User: The target is YhcF, a GntR-family transcriptional regulator from Staphylococcaceae, and the binder is a nanobody, numbered sequentially along its chain.

Target: MSNLLNEKMPIYEQIRNWLADQIIDETLTEDDKIPSTNEIVTYFKVNHITVSKGVTELVDEGVLYKKRGVGMFVAEGAREKLLASRRQGFVENYLKPMLEEAKKLDLSESDIQKMIDKNGSESE

Starting design: QVQLVESGGGSVQAGGSLRLSCAASGYDGSFFAMGWFRQAPGKEREGVAALDILKGTTYYADSVKGRFTVSLDNAKNTVYLQMNSLKPEDTALYYCAAVIVPISRPLAAQVYLYWGQGTQVTVSA

A model of the two together, with the target as the first chain:
Amino acid sequence: MSNLLNEKMPIYEQIRNWLADQIIDETLTEDDKIPSTNEIVTYFKVNHITVSKGVTELVDEGVLYKKRGVGMFVAEGAREKLLASRRQGFVENYLKPMLEEAKKLDLSESDIQKMIDKNGSESE
Amino acid sequence: QVQLVESGGGSVQAGGSLRLSCAASGYDGSFFAMGWFRQAPGKEREGVAALDILKGTTYYADSVKGRFTVSLDNAKNTVYLQMNSLKPEDTALYYCAAVIVPISRPLAAQVYLYWGQGTQVTVSA
């Protein structure tokens, strides 16, 4: 398994997210051809079924489209669709877990706001 | 099998110029990106310049911006590094690298799959 993947998440989901992140950050844009299944297999050193599962999820969501005999490509509106989906999951996947941990650490809302102000500036 | 062969290294006085070439063979498809990395004795390998072949976008380390230019000859599957206004601190073994998938950090060595053997650049004061 490649050093670029971790064991905390299913590998097919990491492949899916890797492709999605490249669309979100505009490394891949509308009508760009994505790498073939074989190229992704070669890069990550993972099996074809795992790669195919991750790619197929993006096709099923309308993030990618297939041209028969040619390959797969970034769909029109893919970035916007991915952003909308990620924003909808933001509360459940990031905000609630953060607030639960903050409660365990006896951090108030005021403490959290100060941390946001400080780290928001440093992240830039 | 994929092979990357660097050429064009050599010795030059400070202020001089060199042009490095990297010829790629043994891959039937197109690389997504090709980049130049360098390593001086006792130092870590660092990204110098890279080209996203799909978009034509170039990337440069701050230390070489304005002095180095990366370019591609699609017909020859060859990437070039034009190095102008060379300084003694540019002395290093220069490596060509390539990758077959999209990458978000083109100057990060760990994302590249294929590597050449390197060509030496020596800049004397």
């Amino acid at each position: 398994m490649s050093n670029l993947l971790n064991e905390k998440m299913p590998i097919y989901e990491q492949i899916r997210n890797w492709l999605a992140d490249q669309i979100i950050d505009e490394t891949l844009t509308e009508d760009d051809k994505i790498p073939s299944t074989n190229e992704i297999v070669t890069y990550f050193k993972v099996n074809h079924i795992t790669v195919s599962k991750g790619v197929t999820e993006l096709v099923d969501e309308g993030v990618l489209y297939k041209k028969r005999g040619v390959g797969m490509f970034v769909a029109e509106g893919a970035r916007e669709k991915l952003l909308a989906s990620r924003r909808q999951g933001f509360v459940e996947n990031y905000l609630k877990p953060m607030l639960e941990e903050a409660k365990k650490l006896d951090l108030s809302e005021s403490d959290i706001q100060k941390m946001i102000d400080k780290n928001g500036s440093e992240s830039e | 099998q994929v092979q990357l062969v660097e050429s064009g290294g050599g010795s030059v006085q400070a202020g001089g110029s060199l042009r490095l070439s990297c010829a790629a063979s043994g891959y039937d498809g197109s690389f997504f990106a090709m980049g130049w990395f360098r390593q001086a004795p006792g130092k870590e390998r660092e990204g110098v310049a890279a080209l996203d072949i799909l978009k034509g976008t170039t990337y440069y380390a701050d230390s070489v911006k304005g002095r180095f230019t990366v370019s591609l000859d699609n017909a020859k599957n060859t990437v070039y590094l034009q190095m102008n206004s060379l300084k003694p601190e540019d002395t290093a073994l220069y490596y060509c690298a390539a990758v077959i998938v999209p990458i978000s950090r083109p100057l990060a060595a760990q994302v590249y799959l294929y590597w050449g053997q390197g060509t030496q650049v020596t800049v004397s004061a």

How does it sit?

Expert: All structures and outcomes here are computed, and experiments might show otherwise. The binder's CDR3 lays V99, I100, V101 and P102 across the target's W18, L28, P35, E39, T42 and Y43, and hydrogen-bonds to Q22, D25 and Y43. CDR1 reaches the target's E39, and CDR2 its T29 and D32. Each trial modifies the best design so far, called the parent.

User: The first trial is V111->Y in CDR3, where valine makes a backbone hydrogen bond with the target's Y43. Does it raise, lower or preserve binding?

Expert: It greatly raises predicted binding and becomes the parent. Tyrosine keeps that bond and also reaches the target's L4, probably burying hydrophobic surface beyond valine's reach.

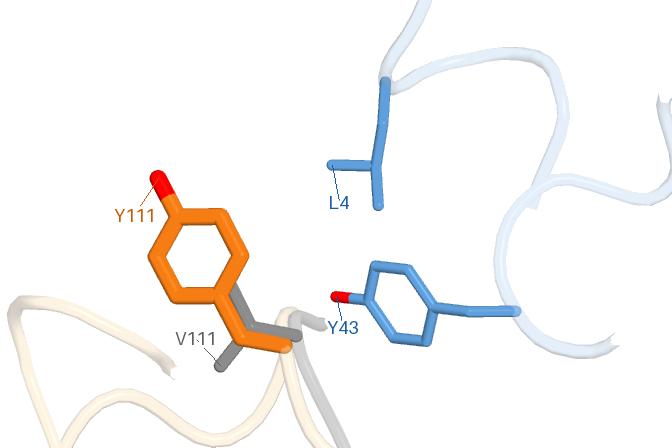
V111->Y beside the target's L4 and Y43, with the old side chain gray, the new one orange and target residues blue. Dashes in these pictures mark polar contacts in a single prediction; the text counts only contacts that most of the models share.

User: CDR3's L113 rests against the target's Y43. Is the L113->G variant a weaker or stronger partner?

Expert: Weaker, the model suggests, so leucine stays. Glycine loses that contact, and the binder's K55 loses its hydrogen bond to the target's T29. Removing the side chain probably uncovers Y43 and loosens the loop.

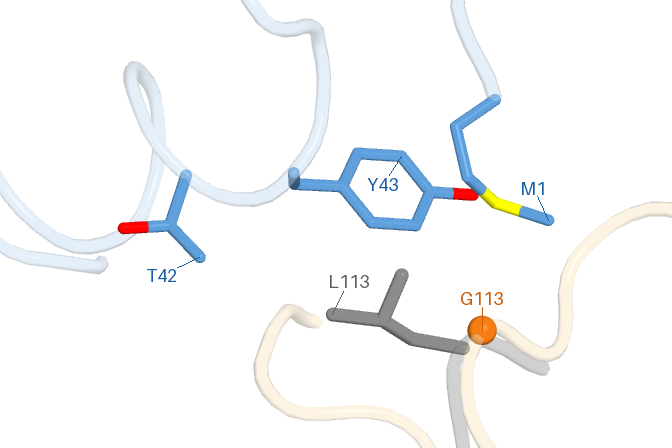
L113->G near the target's M1, T42 and Y43.

User: CDR1's S30 has no stable contact, P102 touches the target's Q22, L28 and P35, and Y111 meets its L4 and Y43. With S30->N + P102->L + Y111->L, would the complex be more or less stable?

Expert: Much less stable, by prediction, and the parent stands. No reliable placement emerges. Losing proline's rigidity or tyrosine's reach could matter, but the effects cannot be separated.

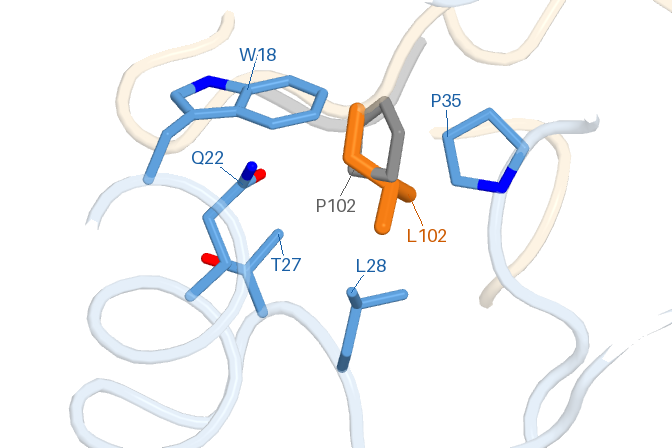
P102->L, overlaid on the parent's pose, near the target's W18, Q22, L28 and P35.

User: CDR1's F32 has no lasting contact with the target. What does F32->Y do to binding?

Expert: It raises predicted binding and is carried forward. The added hydroxyl can explain a new hydrogen bond to the target's K33 backbone, which probably helps settle the ring against the target's P35.

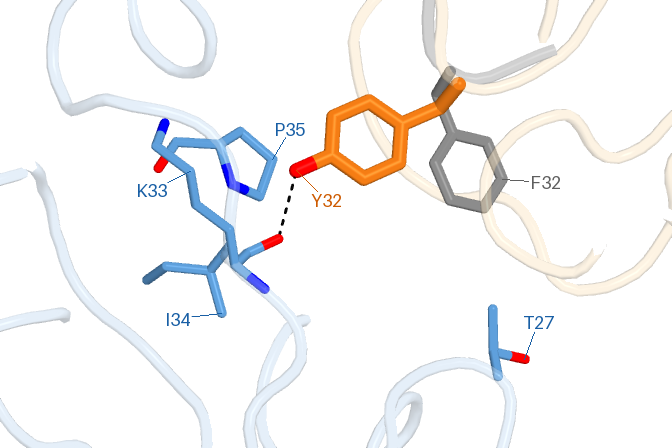
F32->Y beside the target's K33, I34 and P35.

User: CDR3's I100 lies against the target's E39 and T42. Does I100->R make a weaker or stronger partner?

Expert: Much weaker in the model, so isoleucine stays. The pose shifts, arginine finds no steady contact, and the binder's Y27 loses its bond to E39. Despite that nearby acid, the site seems to need close nonpolar contact more than a positive charge.

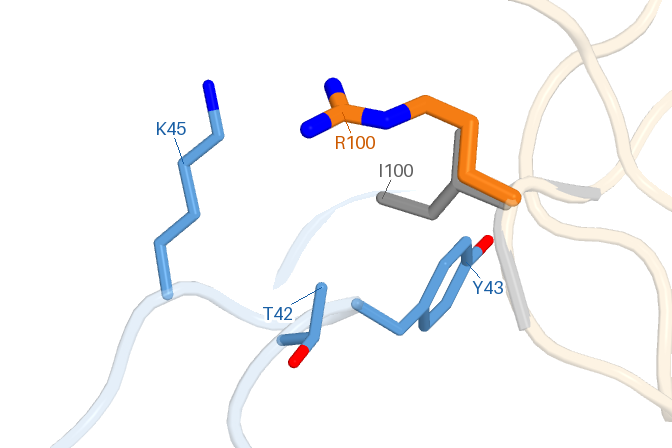
I100->R near the target's T42, Y43 and K45, with the parent overlaid on the new pose.

User: Y32 meets the target's K33 and P35, V99 its Y43, and V101 its W18, P35 and Y43. Is the complex more or less stable with Y32->W + V99->I + V101->T?

Expert: Far less stable, as modelled, and the set is dropped. Its placement is uncertain. Tryptophan lacks tyrosine's hydroxyl and threonine brings polarity into a hydrophobic patch, though neither is tested alone.

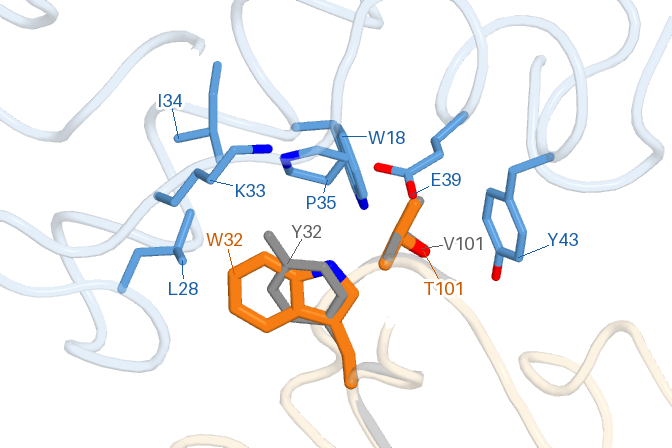
V101->T and Y32->W, overlaid on the parent's pose, near the target's W18, K33, P35 and Y43.

User: Does I100->V, shortening the side chain that touches the target's E39 and T42, raise, lower or preserve binding?

Expert: It sharply lowers predicted binding and is not kept. Valine touches E39 but misses T42. The binder's Y32 gains a bond to the target's I34 backbone, while S104 loses its bonds to the target's D25 and T27. One carbon seems to matter for seating the loop.

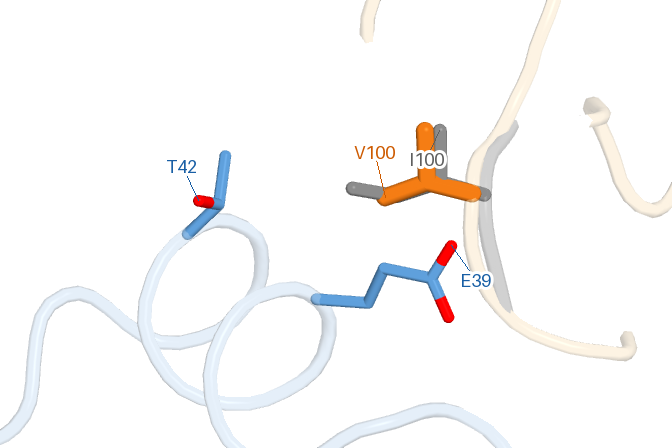
I100->V beside the target's E39 and T42.

User: CDR2's L54 touches the target's D32 and V99 its Y43, while P102 contacts its Q22, L28 and P35, with a backbone bond to Q22. Is L54->I + V99->I + P102->A weaker or stronger?

Expert: Much weaker, the prediction says, leaving the parent unchanged. I99 still meets Y43, but I54 loses contact, A102 retains only L28, and the binder's Y32 loses its bond to the target's K33. Proline's lost contacts are a plausible cause, though not isolated.

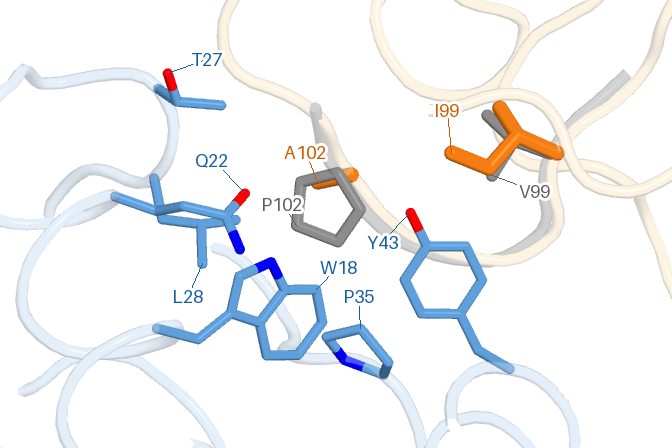
P102->A and V99->I near the target's Q22, L28, P35 and Y43.

User: K55 hydrogen-bonds to the target's T29 and forms a salt bridge with its D32. I100 touches its E39 and T42, and S104 bonds to its D25 and T27. How stable is the complex with K55->I + I100->R + S104->E?

Expert: Far less stable, by prediction, so none is kept. The model cannot place it with confidence. I100->R is already costly alone, and removing a salt bridge and putting an acid near D25 may add to that.

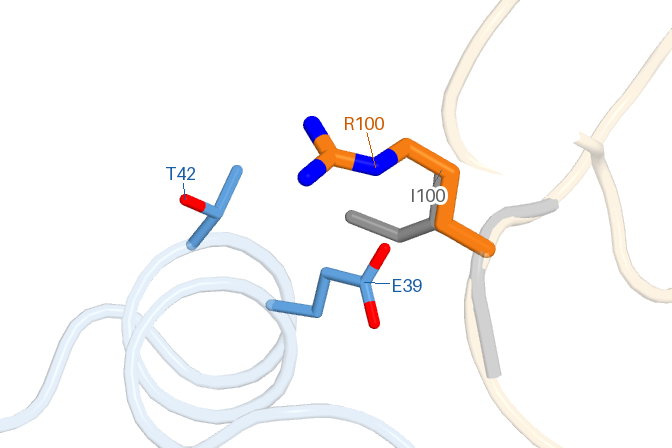
I100->R, overlaid on the parent's pose, beside the target's E39 and T42.

User: CDR3's S104 hydrogen-bonds to the target's D25 and T27. How does S104->N affect binding?

Expert: It roughly preserves predicted binding, and the parent keeps serine. Asparagine bonds to D25 but not T27, suggesting that the T27 bond is dispensable here.

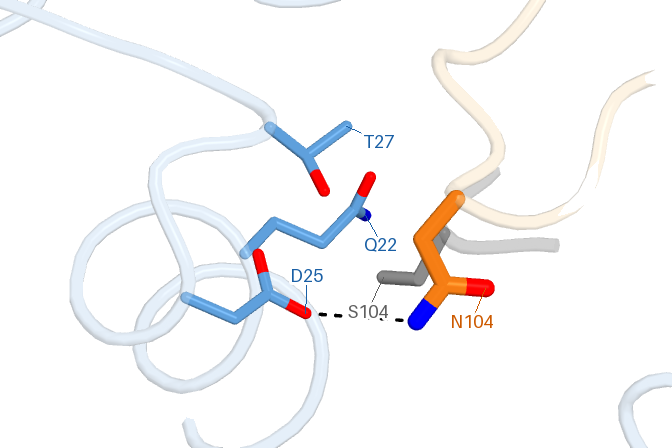
S104->N beside the target's Q22, D25 and T27.

User: In CDR3, S104 bonds to the target's D25 and T27, A108 has no regular contact, and L113 touches its Y43. Is S104->R + A108->D + L113->Q a weaker or stronger partner?

Expert: Weaker, as computed, and it is set aside. Yet R104 forms a salt bridge with D25 and touches the target's Q22, Q113 still meets Y43, and the binder's Q110 reaches the target's L4. D108 remains unengaged. These contacts do not explain the decline.

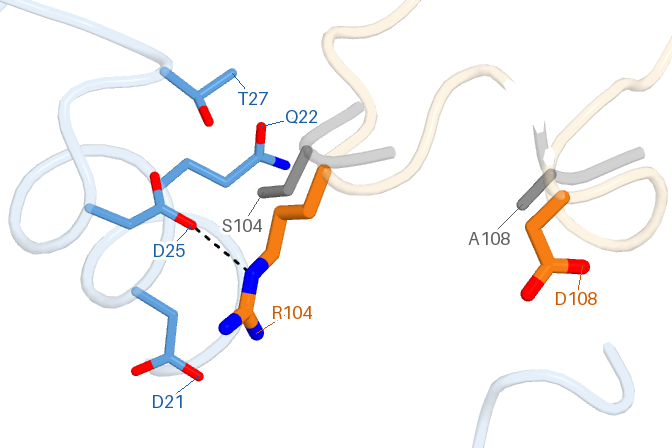
S104->R and A108->D, with the target's D21, Q22, D25 and T27.

User: I100 touches the target's E39 and T42, P102 its Q22, L28 and P35, and S104 its D25 and T27. Would I100->V + P102->W + S104->R make the complex more or less stable?

Expert: Much less stable in the model, so the parent remains. No dependable pose appears. I100->V is costly by itself, and tryptophan may crowd the space proline fills.

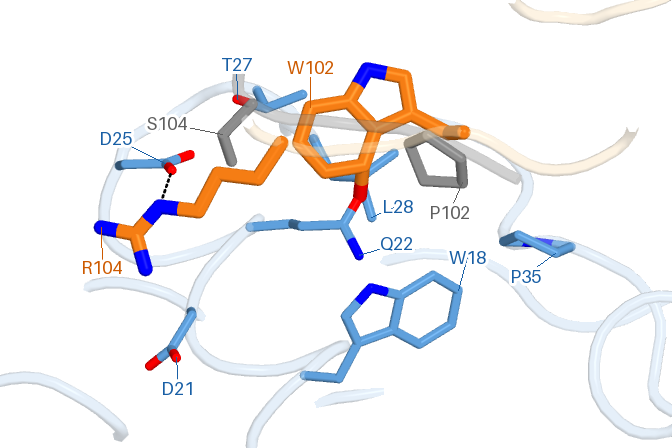
P102->W and S104->R near the target's Q22, D25, L28 and P35.

User: Y32 meets the target's K33 and P35, S104 its D25 and T27, and Y111 its L4 and Y43. Does Y32->D + S104->Y + Y111->H raise, lower or preserve binding?

Expert: It greatly lowers predicted binding and is discarded. The binding arrangement is unresolved. Both tyrosines that helped earlier are replaced, a likely contributor, though individual effects are unknown.

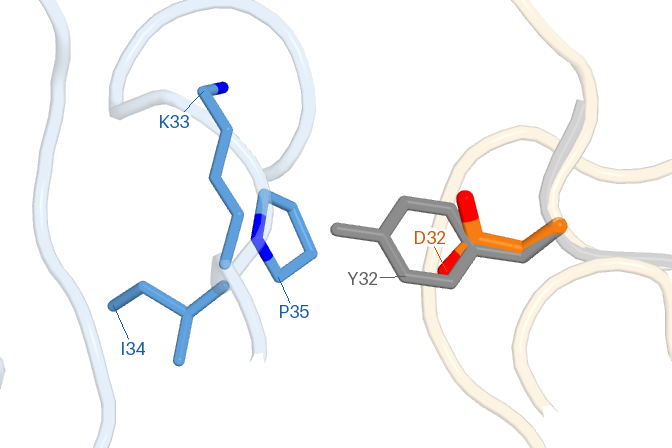
Y32->D, overlaid on the parent's pose, beside the target's K33, I34 and P35.

User: CDR1's Y27 hydrogen-bonds to the target's E39, S104 bonds to its D25 and T27, and CDR3's Y114 grazes its T42. Is Y27->H + S104->R + Y114->T weaker or stronger?

Expert: Far weaker, the model indicates, and the parent holds. Without a trustworthy pose, the contacts cannot show which substitution is responsible.

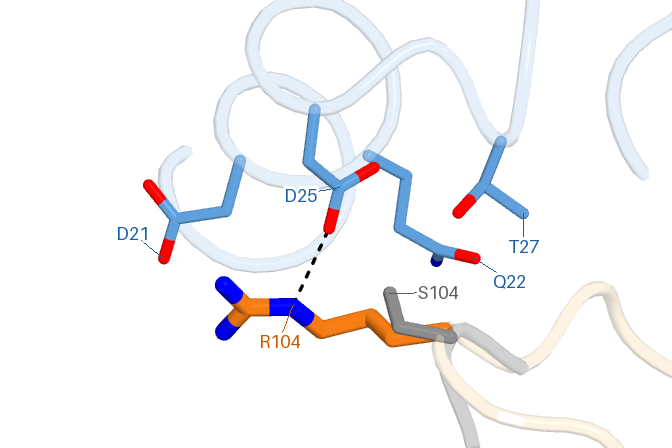
S104->R near the target's D21, Q22, D25 and T27.

User: In CDR2, L54 touches the target's D32 and T57 has no steady contact, while CDR3's V99 touches its Y43. With L54->Q + T57->R + V99->N, is the complex more or less stable?

Expert: More stable, by prediction, and this becomes the parent. Q54 keeps D32 and bonds to the target's K33 backbone, R57 bonds to its E26 backbone, and N99 keeps Y43. The binder's Y32 adds a bond to the target's I34 backbone, and K55 now also lies against D32. Long polar side chains plausibly suit this exposed loop backbone, but the credit belongs to the set.

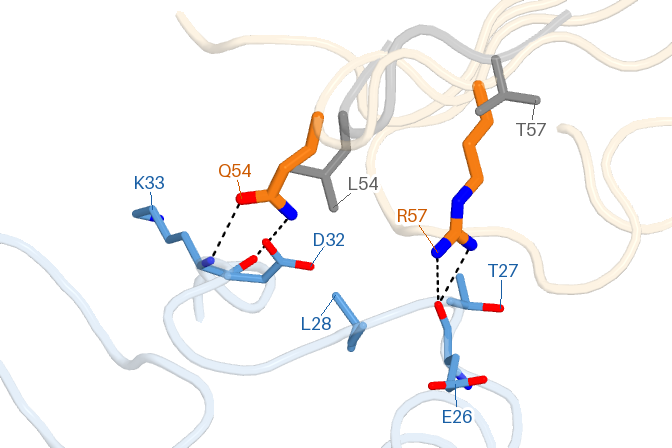
L54->Q and T57->R beside the target's E26, D32 and K33.

User: What does Y27->H alone do to binding, given tyrosine's hydrogen bond to the target's E39?

Expert: It leaves predicted binding about the same, and tyrosine stays. Histidine only brushes E39, so that bond seems to contribute little.

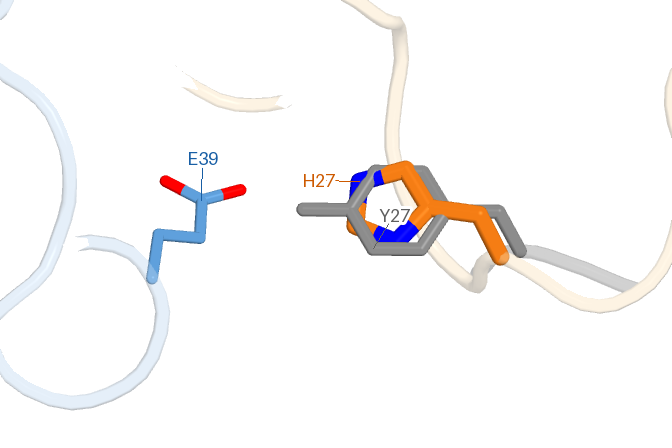
Y27->H beside the target's E39.

User: CDR3's N99 rests against the target's Y43. Is N99->Q a weaker or stronger partner?

Expert: Much weaker, as modelled, so asparagine stays. Glutamine still touches Y43, but the binder's K55 loses its snug contact with the target's D32, R57 its bond to E26, and S104 its bond to D25. Since the shorter valine and asparagine both fit, the extra length may unsettle the wider interface.

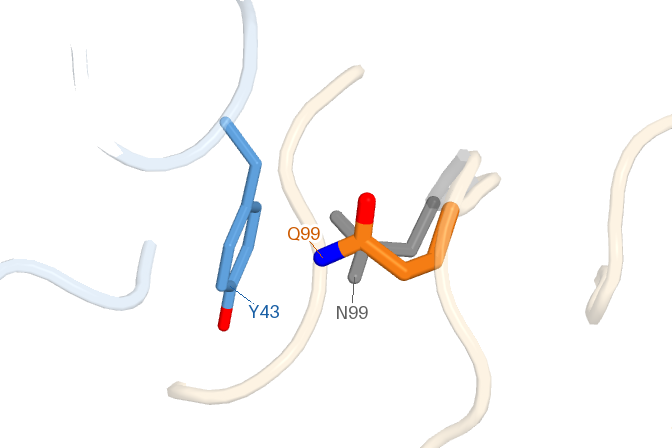
N99->Q beside the target's Y43.

User: Would I100->Y, replacing the isoleucine against the target's E39 and T42, make the complex more or less stable?

Expert: Far less stable, by prediction, and isoleucine remains. Tyrosine touches E39 but loses T42, although the binder's P102 gains contact with the target's Q22. Arginine and valine also lose T42, suggesting that isoleucine's particular shape matters.

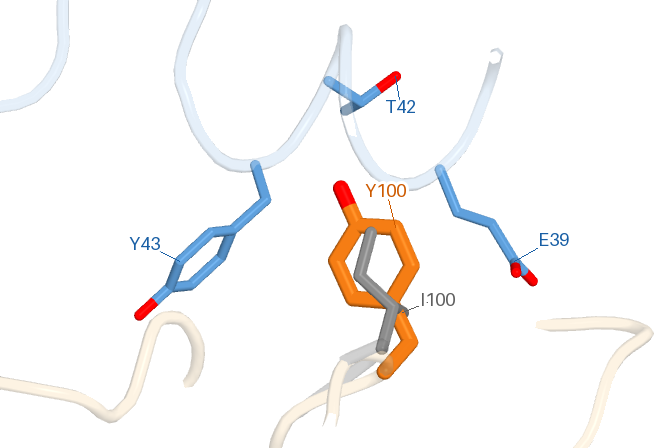
I100->Y beside the target's E39, T42 and Y43.

User: Which design is best overall, and what does this target want?

Expert: The best carries F32->Y + L54->Q + T57->R + V99->N + V111->Y. It has a confidently modelled interface and is predicted to bind far better than the start.

Final design: QVQLVESGGGSVQAGGSLRLSCAASGYDGSFYAMGWFRQAPGKEREGVAALDIQKGRTYYADSVKGRFTVSLDNAKNTVYLQMNSLKPEDTALYYCAANIVPISRPLAAQYYLYWGQGTQVTVSA

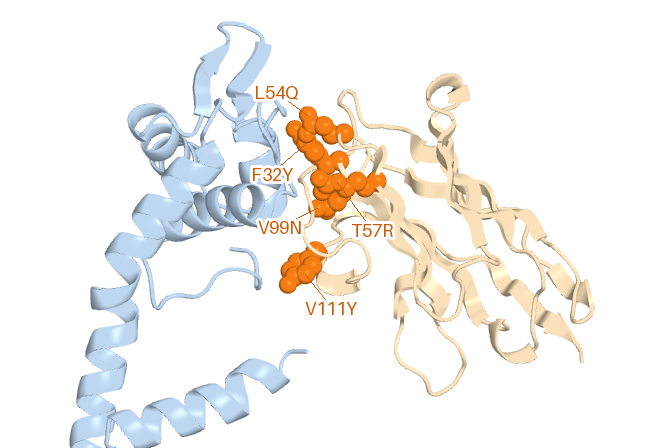
The final complex, with the target pale blue, the binder pale orange and side chains that differ from the start as orange spheres.

The predictions favor a closely fitted CDR3: isoleucine at 100 against the target's E39 and T42, a compact residue at 99 and leucine at 113 against its Y43, and tyrosine at 111 reaching its L4. The binder's V101 and P102 cover the hydrophobic patch of W18, L28 and P35, though they are changed only in combinations.

Around that core, they favor hydrogen bonds to the target's loop backbone, from tyrosine at 32 and, as part of a set, glutamine at 54 and arginine at 57. The binder's K55 pairs with the target's D32. Position 104 accepts serine or asparagine facing the target's D25, and position 27 tolerates histidine.

They disfavor smaller, aromatic or positively charged replacements at 100, glutamine at 99 and glycine at 113. A nearby acid on the target is not enough reason to add a positive charge, since fit appears to count for more.